# Designing an antibody Fv against a cyclic nucleotide-binding domain-containing protein

The target, from Alphaproteobacteria: MPIDKLVAPLLRAPLFAGLKPLQIIEIARQAERHRFRPGEIITRAGEPAHGAFLVAAGMADRLAEPGTSDMPDVVQPGSLIGELAMLVEHRYGSTVIARERVLCLKILRSTLLAQMQDDISLAHHFHRHIAERLSQVASELRRIDDALAACGAPLSPPGIEAPATEPAQPA

The starting Fv, numbered sequentially along each chain: VH: QVQLVQSGAEVKKPGASVKVSCKASGYTFTDYNIQWVRQAPGQGLEWMGEISAIYGTAEYTENFKDRVTMTRDTSTSTVYMELSSLRSEDTAVYYCARRDRSVSDIHGLGVWGQGTLVTVSS VL: DIQMTQSPSSLSASVGDRVTITCGASENIEIKVNWYQQKPGKAPKLLIYGADKLADGVPSRFSGSGSGTDFTLTISSLQPEDFATYYCQNSWGDHWTFGQGTKVEIK

Predicted starting complex, target first:
Amino acid sequence: MPIDKLVAPLLRAPLFAGLKPLQIIEIARQAERHRFRPGEIITRAGEPAHGAFLVAAGMADRLAEPGTSDMPDVVQPGSLIGELAMLVEHRYGSTVIARERVLCLKILRSTLLAQMQDDISLAHHFHRHIAERLSQVASELRRIDDALAACGAPLSPPGIEAPATEPAQPA
Amino acid sequence: QVQLVQSGAEVKKPGASVKVSCKASGYTFTDYNIQWVRQAPGQGLEWMGEISAIYGTAEYTENFKDRVTMTRDTSTSTVYMELSSLRSEDTAVYYCARRDRSVSDIHGLGVWGQGTLVTVSS
Amino acid sequence: DIQMTQSPSSLSASVGDRVTITCGASENIEIKVNWYQQKPGKAPKLLIYGADKLADGVPSRFSGSGSGTDFTLTISSLQPEDFATYYCQNSWGDHWTFGQGTKVEIK
């Protein structure tokens, strides 16, 4: 796969928006290329995660987890699977299976951390991104708390950390 | 234990069809793809195709695409390979094999069926 | 399809010999090569996957190496039970094509 075709999917991912061209090229150069045939598992829910998968071509299915209200959805080119696993030690939250032939770039946490040690502006970029995402989550939680107080509803269980972006359904 | 158990030997005439079964046990059937590989007497291994257990989607080599059909039944954890318009050169042992999941997309065929001899005699 | 060309097609060796089998791919397949051993009347057995990784239960006298287009299977000290035919296989392309095989005979 030519480096040009690997760079284009990275340019579309919001996490990499604002990076310098040489930074993007180096991330793409060091990323692992992974091909998946129809029916292959890209990530399995609960497995230790060592990196994120950026879908460069093809479509995948994110399966609904048993016993949850999660909705299955289609993972398209440009999507980043397991984004958090690139930056922090984490487990994949969902099982993703290739629907057709899928090409992914796997961006390993260890590789990205090494790049950040050698490039402080790259480290500042990801630190800022995480800070912005944490601020968004805090604002959403405040809106939810305000809505619950206004309705007089019973308080939700404390400590909703991982699935804040997925809708929950009543048990 | 993980195993693949194939149907028994078949003797066929030219122009007939054969359908070989491959029953999986000891693992979650829909998590793994099944490949088919044949070996004519005294010859090497020939890759025929692959079927995804979850989607039922199959892909075949050019040599077989017009004569082979691979299907699966998730309720019985069984894969089938049907080869039509048989010729004497189709006499071979037919193997099913599971594509193992290893590090990322680095995979081998770690679990094999016992093989099914198909003899095509005029 | 990717063609896999093995060399030699057959060889004879004595117990204790170092045996080397090579496999050439018609295009760059990175490390996506598997090696199998097959004894007469038996299904193939996976020895090596990903060019250099030993499958479970495979003796350490077997090793694999290579990347790109040139790959090697080595048996460091041939044993009587190593009499078999060996196959390489590409796992990079759409179709997982095999090499033609290398028959190893014990003198």

All structures and outcomes here are computed, not measured.

## The VH loops

In VH, Asn33 hydrogen-bonds to the backbone of target Pro38, Ser52 grazes target Pro38 and Gly39, and Arg101 lies against target Ile41, pairing with Glu47 near Arg44. Would proline, aspartate and phenylalanine in their respective places bind better or worse?

Far worse, the prediction says. No reliable bound structure emerges, so contacts cannot show which replacement is responsible.

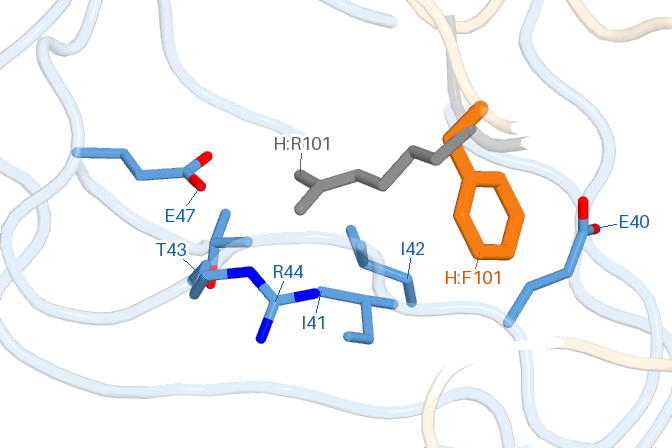
Phenylalanine in place of VH Arg101 near target Ile41, Arg44 and Glu47, with the old side chain gray, the new orange and the target blue. Throughout, dashed lines are the polar contacts of just the one model drawn; the text counts only contacts that most of the models share.

VH Glu59 forms salt bridges with target Arg37 and Arg101, while VH Asp105 hydrogen-bonds to target His34 and the Arg35 backbone. Would glutamine and asparagine in their respective places help, together with isoleucine in place of VH Arg101?

Probably not; this candidate looks far worse and has no dependable pose. Removing negative charges facing an arginine-rich surface may contribute.

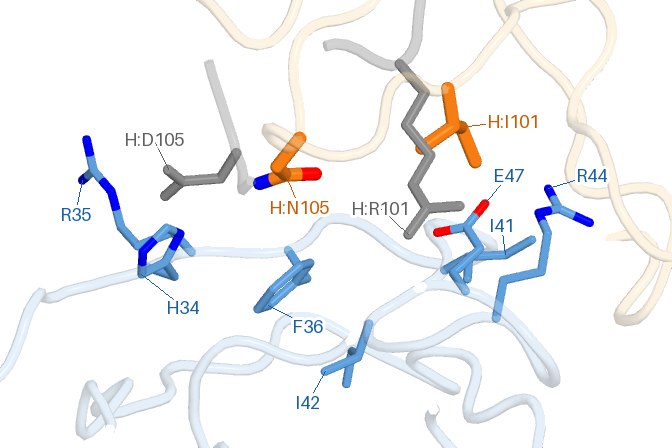
Asparagine in place of VH Asp105 and isoleucine in place of VH Arg101, with target His34, Arg35 and Glu47.

VH Tyr55 rests on target Gly39 and Arg99 and hydrogen-bonds to Asp61. Does phenylalanine in its place make a stronger binder or a weaker one?

Neither; predicted binding is equivalent, so the starting design stays. The ring keeps its packing and adds target Pro38, suggesting that the hydroxyl is dispensable.

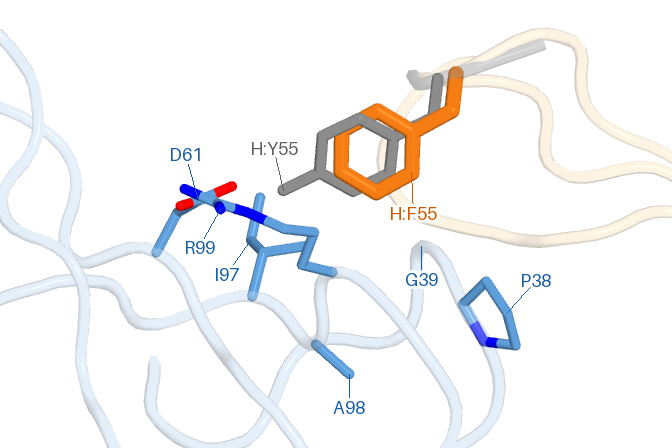
Phenylalanine in place of VH Tyr55, with target Pro38, Gly39, Asp61 and Arg99.

Does tyrosine in place of VH Arg101, the partner of target Glu47, favor or disfavor binding?

It is predicted to do neither, and is not kept. Tyrosine only brushes target Ile41 and Arg44. Relief from repulsion by Arg44 may offset the lost salt bridge.

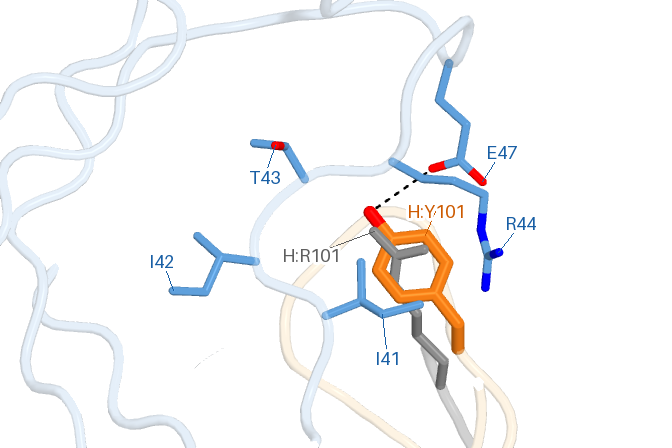
Tyrosine in place of VH Arg101, with target Ile41, Arg44 and Glu47.

VH Tyr55, Arg101 and Asp105 engage target Asp61, Glu47 and His34, respectively. How do lysine, asparagine and glutamate in their places affect binding strength?

Predicted strength falls sharply. The complex is too uncertain for contacts to explain why.

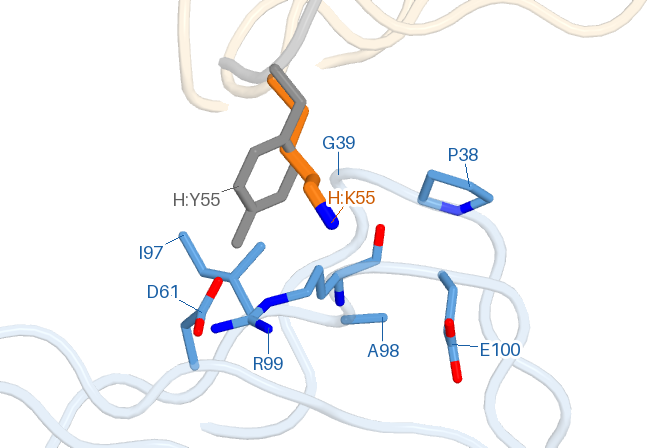
Lysine in place of VH Tyr55, overlaid on the earlier pose, with target Asp61 and Arg99.

With glycine in place of VH Arg101, beside target Ile41, Arg44 and Glu47, would the Fv bind better or worse?

Better, by prediction, making this the best design so far. Glycine has no lasting target contact, but VL Trp96 now meets target Arg37, and the VL Asp94 backbone hydrogen-bonds to target Arg101. VH Glu59 loses its bridge to target Arg37. Since tyrosine also removes the charge without benefit, flexibility or small size may be what helps.

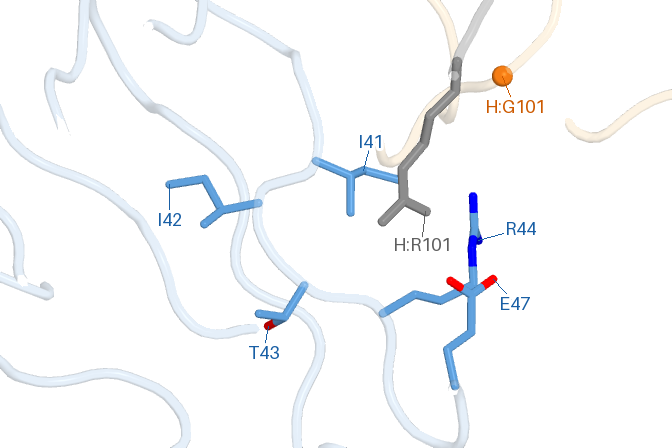
Glycine in place of VH Arg101, with target Ile41, Arg44 and Glu47.

## Acidic and aromatic contacts across VH and VL

VH Asp31, VL Glu30 and VL Asp94 form salt bridges with target Arg44, Arg33 and Arg101, respectively. Would arginine, tryptophan and glutamate in their places improve the best design so far?

Probably not; the candidate looks worse. VH Arg31 touches target Leu63 instead, VL Trp30 hardly reaches target Arg33, and VL Glu94 keeps its bridge. The lost charge pairs are a plausible cause.

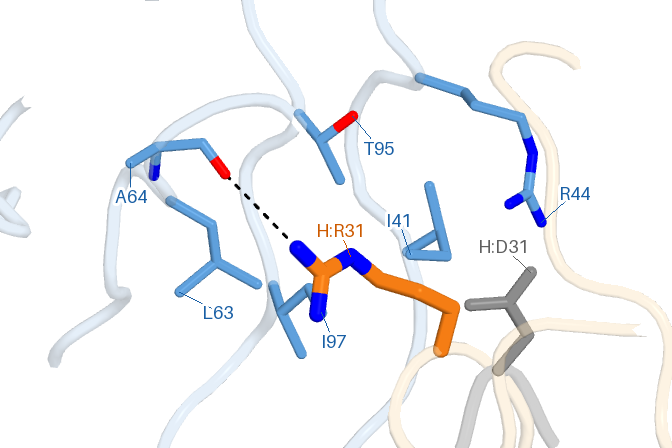
Arginine in place of VH Asp31, with target Ile41, Arg44 and Leu63.

VH Ser104 has no stable contact, while VH Tyr55 lies on target Gly39, Ile97 and Arg99 and bonds to Asp61. Is the binder stronger or weaker with glycine in place of Ser104 and phenylalanine in place of Tyr55?

Stronger, as modelled, and both replacements carry forward. Phenylalanine keeps the packing, and VH Gly104 makes a backbone-to-backbone hydrogen bond with target Ile41. Phenylalanine's earlier neutrality hints at a role for glycine, but that comparison uses a different background.

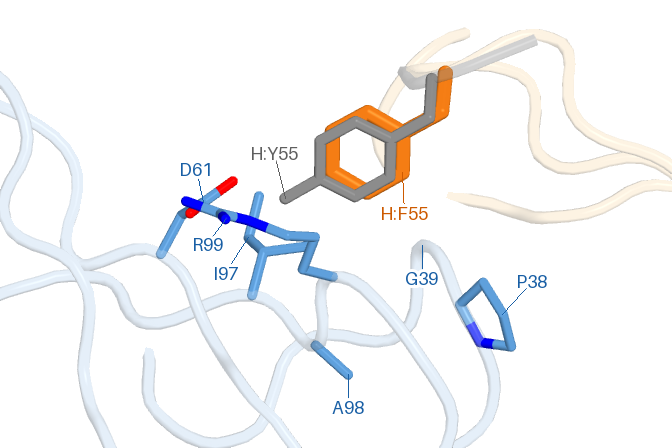
Phenylalanine in place of VH Tyr55, with target Gly39, Ile97 and Arg99.

VH Thr57 skims target Pro38, and VH Asp105 contacts target His34, Arg35 and Phe36. Does phenylalanine in place of each favor or disfavor binding?

The pair strongly disfavors predicted binding, leaving no trustworthy pose. Phenylalanine cannot supply aspartate's side-chain hydrogen bonds, though bulk at either position could also matter.

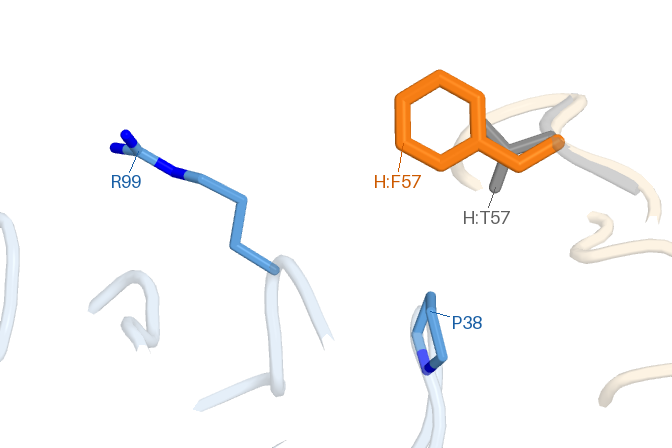
Phenylalanine in place of VH Thr57, overlaid on the earlier pose, with target Pro38 and Arg99.

VL Trp96 leans on target Arg37. What happens to binding strength with tyrosine in place of both this residue and VH Thr57, beside target Pro38?

Computed strength decreases. VL Tyr96 still meets target Arg37, but VH Tyr57 finds no steady partner, and VL Gly93 loses its backbone hydrogen bond to that arginine. The fit around it may loosen, though neither replacement is tested alone.

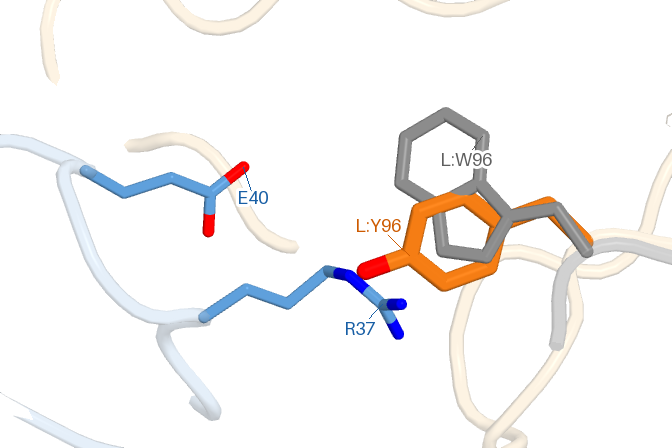
Tyrosine in place of VL Trp96, with target Arg37 and Glu40.

## CDR-H3 and the surrounding loops

VH Gly101 has no lasting contact, VH Val103 rests on target Ile41 and Arg44, and VL Glu30 pairs with target Arg33. Would arginine, glutamate and glutamine in their respective places bind better or worse?

Better, the prediction says, and all three are kept. VH Glu103 occupies a different site, against target Ala49, His50, Phe53, Tyr92 and Lys106. It forms a salt bridge with Lys106 and hydrogen-bonds to His50, Tyr92 and the backbone of His50 and Gly51.

VH Arg101 regains target Glu47, VL Gln30 touches target Arg33 without a bridge, and VH Gly104 loses its backbone bond. A carboxylate surrounded by hydrogen-bond donors and a positive charge could explain the gain, but the replacements' effects are not separated.

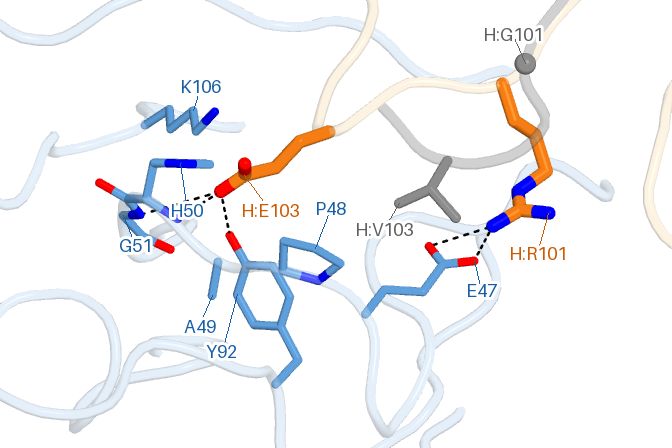
Glutamate in place of VH Val103 and arginine in place of VH Gly101, with the old binder overlaid on the new pose near target Glu47, His50, Tyr92 and Lys106.

VH Phe55 now covers target Pro38, Gly39 and Ile97, while VH Gly104 lightly touches target His34, Phe36, Ile42 and Phe53. Would tyrosine in place of Phe55 and proline in place of Gly104 help?

Probably not; the result looks far worse. Tyrosine recovers its bond to target Asp61 and proline meets target Phe53, but VH Glu103 loses hold of target Ala49 and the His50 backbone. Since tyrosine is tolerated earlier, proline's rigidity may be distorting the loop.

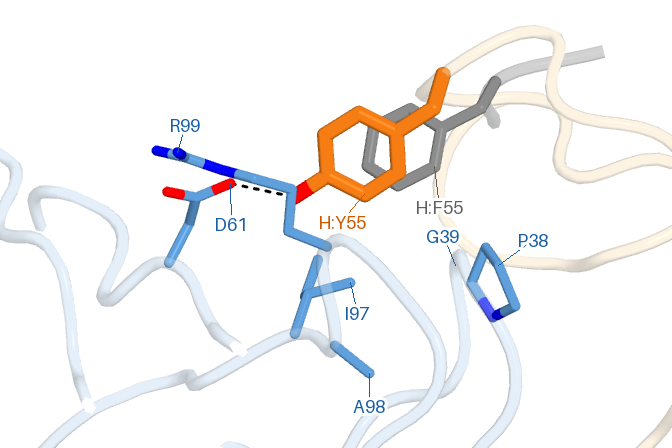
Tyrosine in place of VH Phe55, with target Gly39, Asp61 and Arg99.

VH Glu59 bridges target Arg37 and Arg101, and VL Trp92 lies along target Arg33, His34 and Arg35. Do tyrosine in place of Glu59 and isoleucine in place of Trp92 give a stronger binder or a weaker one?

A much weaker one, as computed. Tyrosine touches target Arg37 without the salt bridges, and isoleucine scarcely reaches target Arg35. Both the lost charge pairing and the reduced packing may contribute.

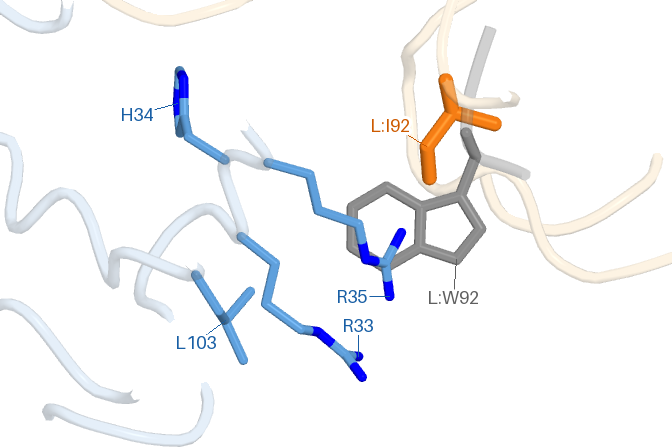
Isoleucine in place of VL Trp92, with target Arg33, His34 and Arg35.

VH Thr57 and Gly104 make only glancing contacts, near target Pro38 and His34 respectively. Do serine in place of Thr57 and arginine in place of Gly104 favor or disfavor binding?

They strongly disfavor it in the prediction. Both new residues remain marginal contacts, while VH Glu103 loses its packing against target Ala49 and its hydrogen bonds to Tyr92 and the His50 backbone. A bulky neighbor may displace the glutamate.

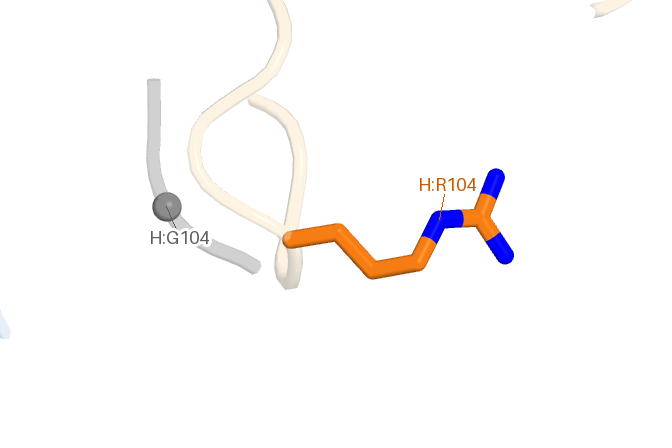
Arginine in place of VH Gly104, with the old binder overlaid on the new pose and no target residue close enough to draw.

## The whole interface

The best design overall carries VH Phe55, Glu103 and Gly104 and VL Gln30, with VH Arg101 restored. Its interface is confidently modelled, and it is predicted to bind far better than the start.

Its sequence: VH: QVQLVQSGAEVKKPGASVKVSCKASGYTFTDYNIQWVRQAPGQGLEWMGEISAIFGTAEYTENFKDRVTMTRDTSTSTVYMELSSLRSEDTAVYYCARRDRSEGDIHGLGVWGQGTLVTVSS VL: DIQMTQSPSSLSASVGDRVTITCGASENIQIKVNWYQQKPGKAPKLLIYGADKLADGVPSRFSGSGSGTDFTLTISSLQPEDFATYYCQNSWGDHWTFGQGTKVEIK

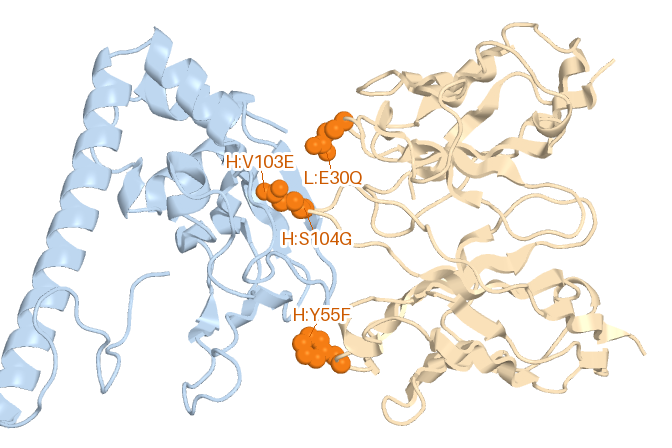
The final complex, with the target pale blue, the binder pale orange and side chains that differ from the start as orange spheres.

The predictions favor acidic side chains facing the target's basic ones: VH Asp31 at target Arg44, VH Glu50 and Glu59 at target Arg37, VL Asp94 at target Arg101, and VH Glu103 at target Lys106. Along the target's Arg33 to Arg35 strand, they favor keeping the hydrogen bonds of VH Asp105 and the broad ring of VL Trp92. They also favor an aromatic ring at VH 55, over target Gly39, and a flexible glycine at VH 104. VH 101 accepts arginine, tyrosine or glycine, depending on context.

The replacements to avoid, though seen only in combinations, are those that remove charge at VH 31, 59 or 105, put large rings at VH 57, shrink VL Trp92 or Trp96, or stiffen or crowd VH 104.